Biochemist: The target is a thioesterase from Flavobacteriales: MIEFSTVPFRVRYSETDQMGFVHHSNYLKYFEMARIEWLNSIGYSYKKLEEEGIVMPVLTADLKFKKPCFFDDLLTVYLYINEIPQTRIFFKYMITNQLKNKVAYGNTSLAFLDTRKRIPIRCPKNFIDSIQSLL

The starting design is a 70-residue minibinder: MAKILRATKNGNVLKVKVAISDPIGVSDGSLAEALAAVEEKFKDELKDFDLTLSIKMDEDGNILIILTKN

Backbone model:
């Protein structure tokens, strides 16, 4: 199992609604932040994938919101991968705040897509080689 | 660019179908735009914070968003 966490970050004012709550849509961006940081940490960034003609569109997302988040909360996103990708990669997420409360959970499934043909492909071997020792 | 096509509400479950401009290239940005449109239209339903949300692409290339209050 791969376990990763983001550098803690502050909720920005623009991410909150008039009631002071973080808009639910921003949690998807927090999950994306965790994927970006993790991919960078293993040397196989989204940018590297794009240069190889590959994109990773999100096919599904599930979110469970447990506690509200507010401007200037200090959040950490935990990211987990439990299986070697084949045609999809599955991520699990948990978000904590400055009080270590578990404020949200989520899952995403992503495909691997050839950018020129716009068709699904298998997870690239180079990507698998980069992560299989971590599982 | 996100357009709500249909919404149904049954008890504690709200199902919303949303059209997007590029269904094959769905990204976190596209999903976030779809959810933001739903949040704007259904503000009162989203005030409760013990809820779950499921997002997936349907067979027509639209985004199906399902919100369940727990």
């Amino acid at each position: 199992m791969i376990e990763f966490s983001t550098v803690p970050f502050r909720v920005r004012y623009s991410e909150t609604d008039q009631m002071g709550f973080v808009h639910h849509s921003n949690y998807l961006k927090y999950f994306e932040m965790a994927r970006i940081e993790w991919l960078n940490s293993i040397g196989y960034s989204y940018k590297k994938l794009e240069e190889e003609g590959i994109v990773m569109p999100v096919l599904t997302a599930d979110l469970k919101f447990k506690k509200p988040c507010f401007f200037d909360d200090l959040l950490t996103v935990y990211l987990y991968i439990n299986e070697i990708p084949q045609t999809r990669i599955f991520f699990k997420y948990m978000i904590t705040n400055q009080l270590k409360n578990k404020v949200a959970y989520g899952n995403t499934s992503l495909a691997f897509l050839d950018t020129r043909k716009r068709i699904p492909i298998r997870c690239p071997k180079n990507f698998i080689d980069s992560i299989q020792s971590l599982l | 660019m996100a357009k709500i096509l249909r919404a149904t509400k049954n008890g504690n479950v709200l199902k919303v179908k949303v059209a997007i401009s590029d269904p094959i290239g769905v990204s976190d940005g596209s999903l976030a735009e779809a959810l933001a449109a739903v949040e704007e239209k259904f503000k009162d339903e989203l005030k409760d914070f013990d809820l779950t949300l499921s997002i997936k692409m349907d067979e027509d290339g639209n985004i199906l968003i399902i919100l369940t209050k727990n």

Where do they meet?

Structural biologist: The binder's third strand pairs with the target strand running from Leu59 to Phe65. Its first helix lies against target helical residues including His24, Ser25 and Glu32, and the preceding loop reaches target Val58 and Arg118. All structures and binding effects here are computed, not measured.

Biochemist: What does Lys47Arg do in the binder?

Structural biologist: Predicted binding is about the same. This loop residue only grazes the target, at Phe21 before and Met19 after. We keep the starting design as the parent sequence, replacing it only when a mutant improves on it.

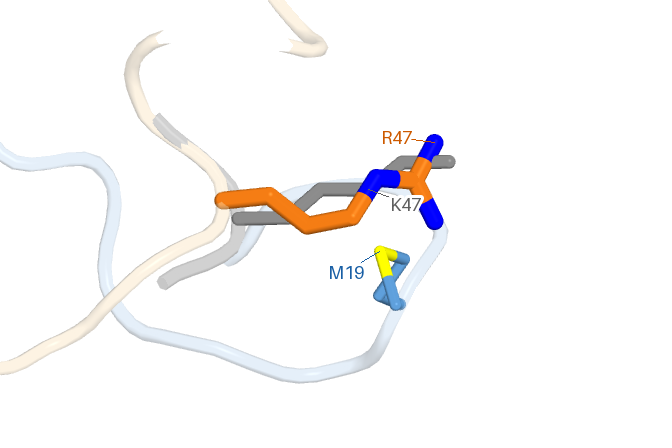
Lys47Arg near target Met19, with the old side chain gray, the new one orange and target residues blue. These views use one predicted model apiece and draw its polar contacts as dashes; the discussion ignores those that don't recur across predictions.

Biochemist: And Asp22Ile + Phe49Tyr?

Structural biologist: The mutant is predicted to bind about equally well. Binder loop position 22 loses its salt bridge to target Arg118, while Tyr49 keeps an aromatic ring against target Phe65, Lys67 and Pro68.

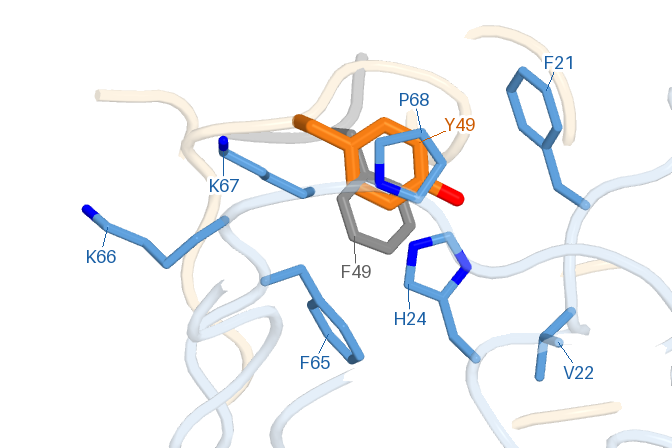
Phe49Tyr with target Phe21, His24 and Phe65 through Pro68.

Biochemist: Val26Thr?

Structural biologist: Little changes in predicted binding, although this loop position loses its backbone hydrogen bond to target Val58.

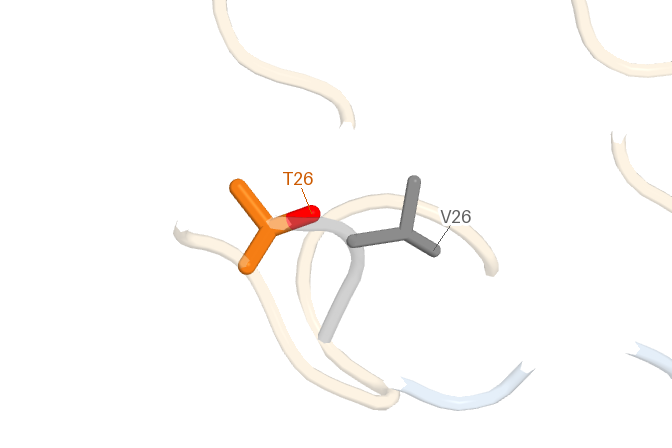
Val26Thr, with the old binder overlaid on the new pose and no target residue close enough to draw.

Biochemist: What about Ser54Gly + Lys56Ile, in the third strand?

Structural biologist: That is a poorer predicted binder. Ser54's hydrogen bond to target Asp62 disappears, and Ile56 only brushes target Thr60, where lysine rested. Glycine may also loosen the strand, but either replacement could be responsible.

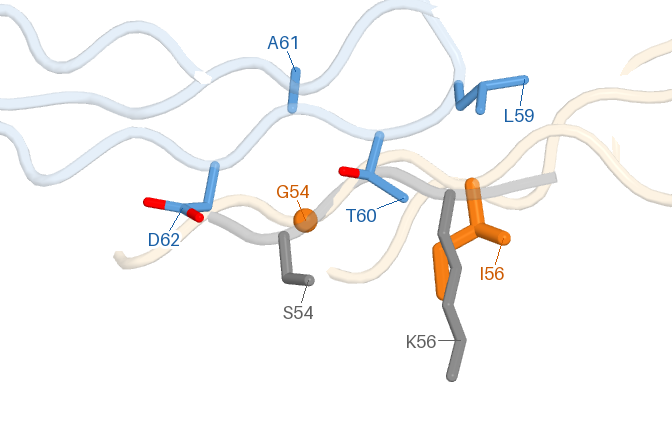
Ser54Gly + Lys56Ile opposite target Leu59 through Asp62.

Biochemist: Gly25Met?

Structural biologist: It is predicted to bind better and becomes the parent sequence. Glycine made no lasting contact from this loop, whereas methionine lies against target Val55 and Leu113, probably burying hydrophobic surface.

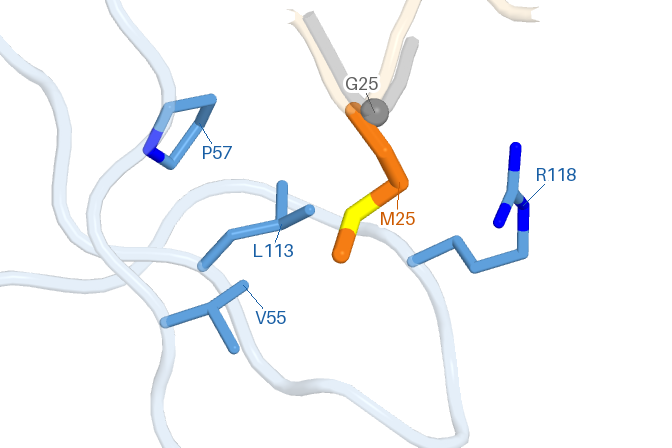
Gly25Met among target Val55, Pro57, Leu113 and Arg118.

Biochemist: How does Asp22Pro + Glu39Gln fare?

Structural biologist: It is predicted to bind worse. Pro22 loses the bridge to target Arg118. In the helix, Gln39 still hydrogen-bonds to target His24, but no longer to Ser25. Since that bridge was expendable earlier, proline's backbone constraint is one suspect.

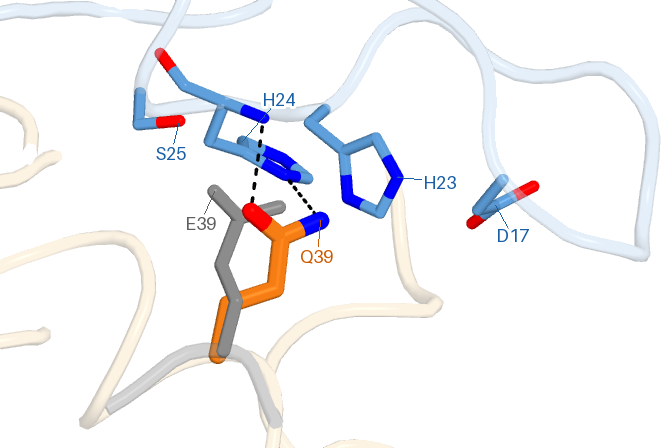
Glu39Gln near target Asp17, His23, His24 and Ser25.

Biochemist: Met25Trp + Leu53Met?

Structural biologist: This is a poorer predicted binder. Met53 preserves leucine's contacts with target Leu63 and Phe65. Trp25 trades target Val55 for Pro57, and binder Ile24 loses target Leu113. The bulky ring may disturb the loop, though neither replacement is isolated.

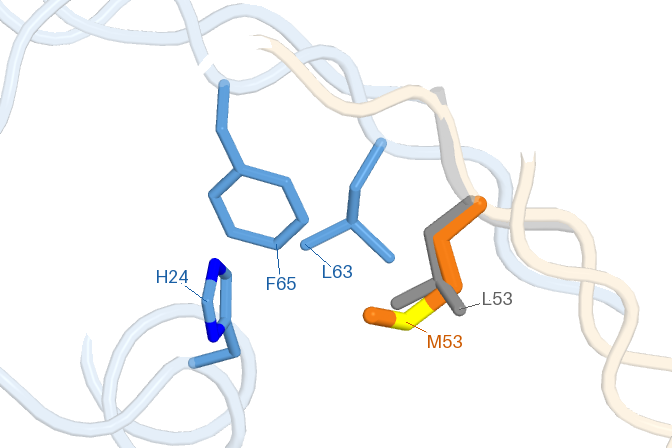
Leu53Met beside target His24, Leu63 and Phe65.

Biochemist: What happens with Phe49Asp?

Structural biologist: The mutant is predicted to bind worse. This loop position keeps target Pro68 but loses Phe21 and a backbone hydrogen bond to Lys66. Binder Asp50's salt bridge to Lys66 goes too. A carboxylate may be costly to desolvate on this partly hydrophobic surface.

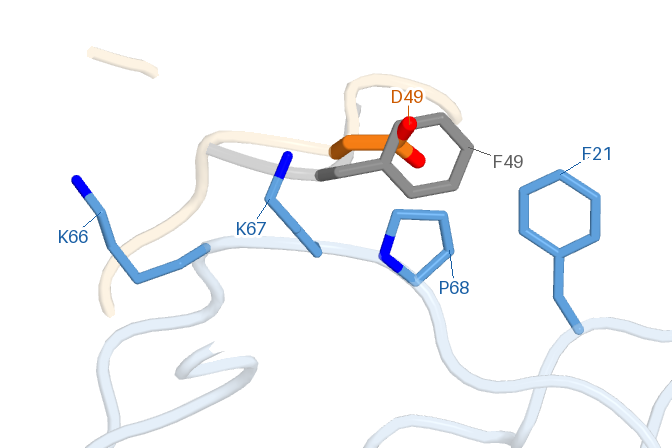
Phe49Asp with target Phe21, Lys66, Lys67 and Pro68.

Biochemist: And its neighbor, Asp50Asn?

Structural biologist: Predicted binding holds steady. The neutral amide gives up the salt bridge to target Lys66, so that bridge seems to contribute little.

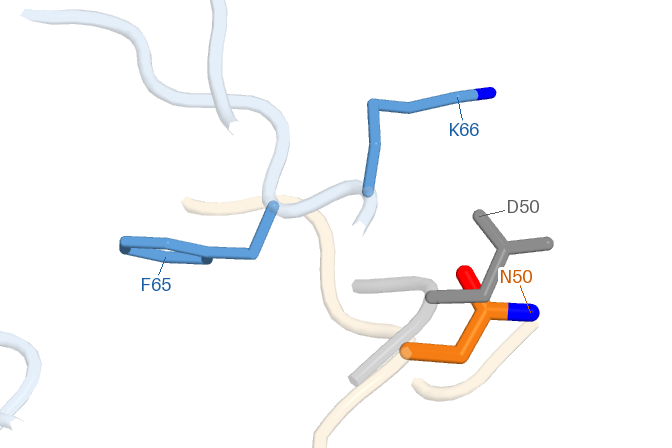
Asp50Asn near target Phe65 and Lys66.

Biochemist: Val26Leu + Glu39Lys?

Structural biologist: That is a far poorer predicted binder. Leu26 retains the backbone bond to target Val58. Lys39 leaves target His24 and Ser25 for His23 and a salt bridge with Asp17, while binder Met25 loses target Leu113. The charge reversal or the larger leucine may shift the fit.

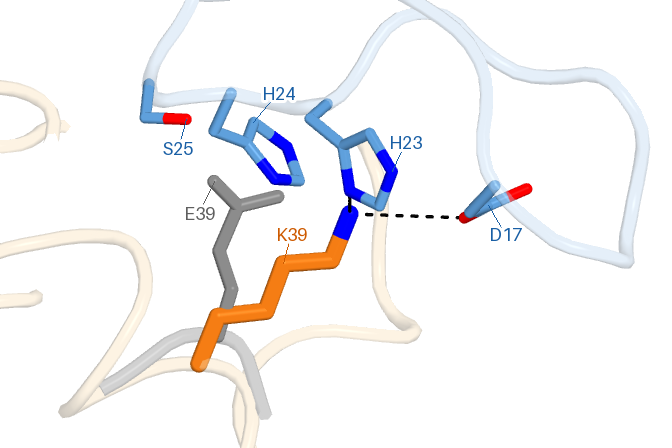
Glu39Lys among target Asp17, His23, His24 and Ser25.

Biochemist: What about Glu39Ser?

Structural biologist: It is predicted to bind much as the parent sequence does. Serine keeps none of glutamate's contacts with target His23, His24 and Ser25. Those hydrogen bonds look dispensable, so their loss alone hardly explains the earlier mutants at this position.

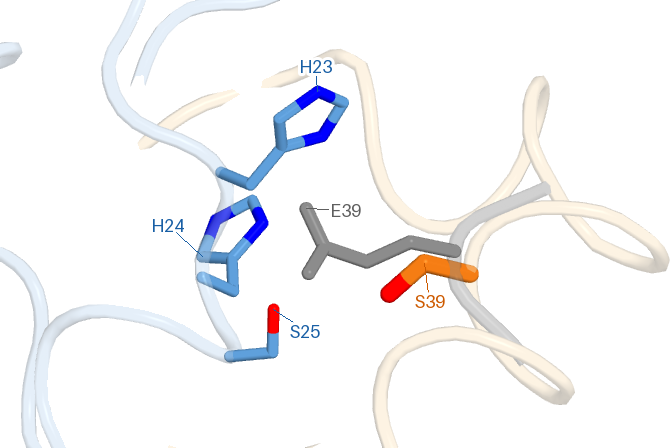
Glu39Ser with target His23, His24 and Ser25.

Biochemist: Met25Gln + Ser27Arg?

Structural biologist: The pair is predicted to bind worse. Polar Gln25 abandons target Val55 and Leu113. Further along the loop, Arg27 reaches target Glu50, where serine only skimmed Val58. The new salt bridge apparently cannot repay the lost hydrophobic contact.

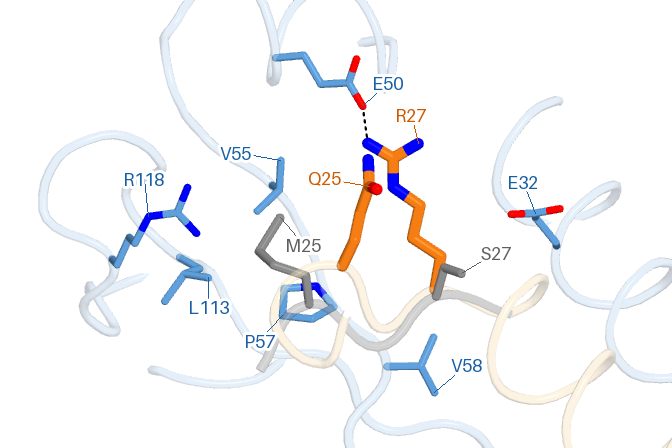
Met25Gln + Ser27Arg with target Glu50, Val55, Val58 and Leu113.

Biochemist: Glu39His + Phe49Asp?

Structural biologist: It is a poorer predicted binder. His39 holds only target His23, and Asp49 is left grazing target Phe65. Phe49Asp was unfavorable alone, so histidine need not be to blame.

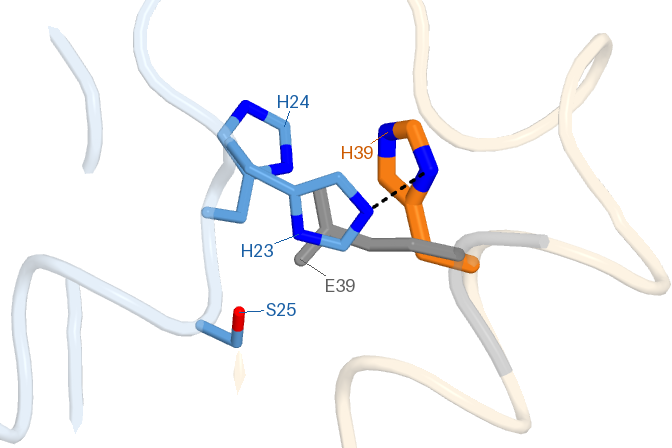
Glu39His beside target His23, His24 and Ser25.

Biochemist: And Asp50Tyr + Leu53Gly?

Structural biologist: This mutant is predicted to bind worse. Tyr50 exchanges the bridge to target Lys66 for contact with Pro68. Gly53 keeps the backbone bond to target Leu63 but has no side chain to cover Leu63 and Phe65. That bare patch is the likelier cause, since Asp50 was replaceable.

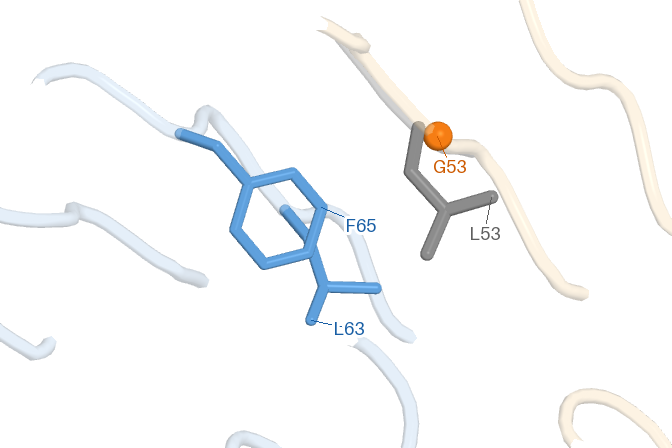
Leu53Gly opposite target Leu63 and Phe65.

Biochemist: Leu53Ile + Met57Lys?

Structural biologist: This is a better predicted binder, and both replacements enter the parent sequence. Ile53 keeps target Leu63 and Phe65 and adds His24, and its beta-branched shape suits a strand. Position 57 only skims target Leu59 with either residue, so isoleucine is the more plausible contributor.

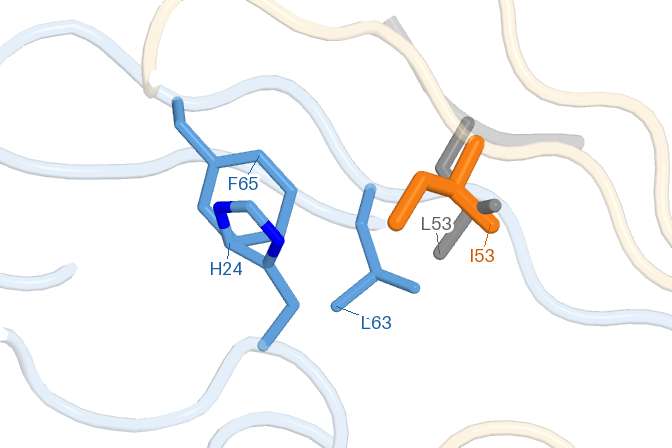
Leu53Ile against target His24, Leu63 and Phe65.

Biochemist: What does Met25Gly + Ile53Leu do?

Structural biologist: It is predicted to bind far worse. Gly25 loses target Val55 and Leu113, Leu53 loses target His24, and binder Val26 drops its backbone bond to target Val58. Lys57 remains, so it seems unable to sustain the gains by itself.

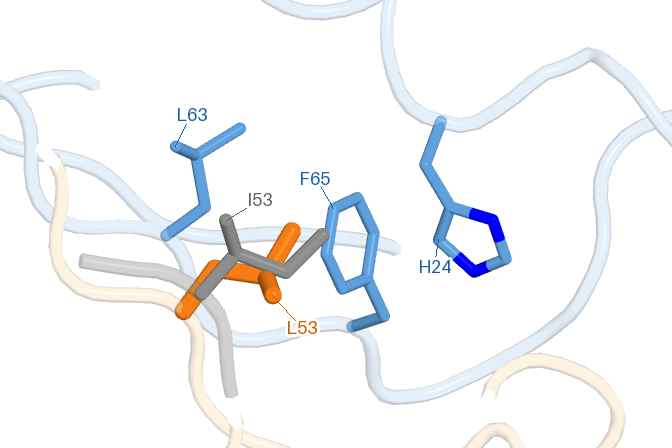
Ile53Leu with target His24, Leu63 and Phe65.

Biochemist: Asp28His + Ile53Lys?

Structural biologist: The result is a far poorer predicted binder. Its placement is too uncertain to describe new contacts. Asp28's salt bridge to target Arg35 is no longer available, and lysine would bring a charge to target Leu63 and Phe65, a plausible but unproven cause.

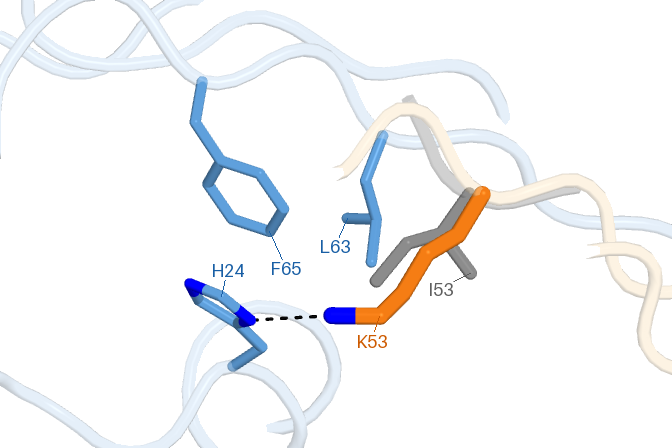
Ile53Lys with target His24, Leu63 and Phe65.

Biochemist: Asp28Thr + Phe49His?

Structural biologist: It is predicted to bind better, and both replacements are kept. In the helix, Asp28 paired with target Arg35 but sat close to the like charge of Glu32. Neutral Thr28 hydrogen-bonds to both and nestles against target Leu28 and Lys29. His49 gives up target Lys67 and Pro68, so relieved repulsion is the likelier explanation, though the replacements are not separated. It also suggests that Phe49Asp suffered from more than lost packing.

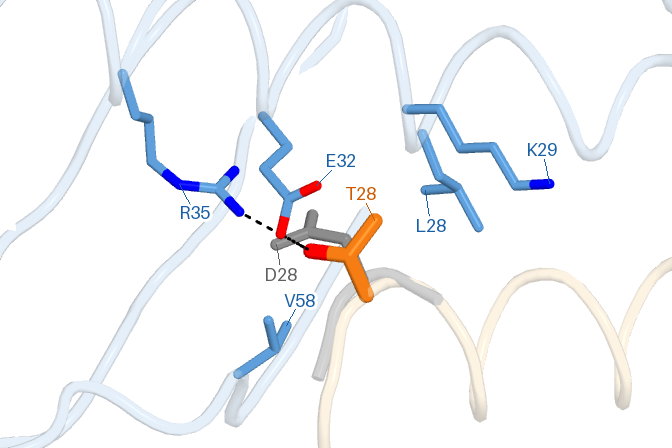
Asp28Thr among target Leu28, Lys29, Glu32, Arg35 and Val58.

Biochemist: Which design comes out best overall?

Structural biologist: That one, carrying Gly25Met + Asp28Thr + Phe49His + Leu53Ile + Met57Lys. It is a far better predicted binder than the starting design, with a confidently modelled interface.

Its sequence is: MAKILRATKNGNVLKVKVAISDPIMVSTGSLAEALAAVEEKFKDELKDHDLTISIKKDEDGNILIILTKN

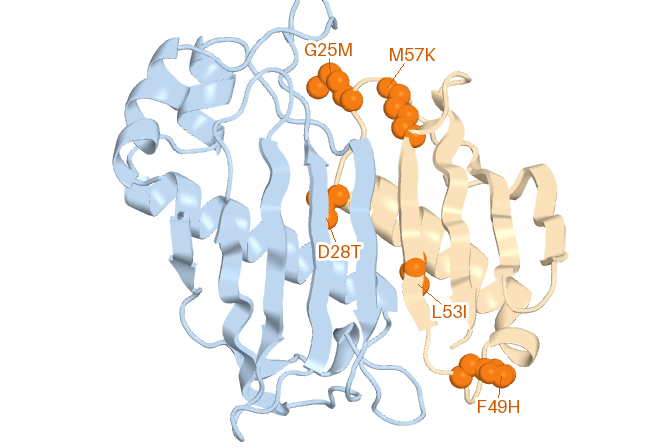
The final complex, with the target pale blue, the binder pale orange and side chains that differ from the start as orange spheres.

Biochemist: So what does this target want from a binder?

Structural biologist: The predictions favor a strand paired with target Leu59, Ala61 and Leu63, flanked by hydrophobic contacts. Binder position 53 does best with isoleucine against target His24, Leu63 and Phe65. Position 25 favors flexible, nonpolar methionine against target Val55 and Leu113, the only gain traced to a single replacement. Position 28 appears to prefer a small, neutral hydrogen-bonding side chain beside target Glu32 and Arg35.

Binder Glu39's hydrogen bonds and the salt bridges from Asp22 and Asp50 seem optional. The predictions argue against aspartate at 49 and glycine at 25. Less certainly, because they come paired with other replacements, they disfavor glycine at 53 or 54, lysine at 39 or 53, proline at 22, and tryptophan or glutamine at 25.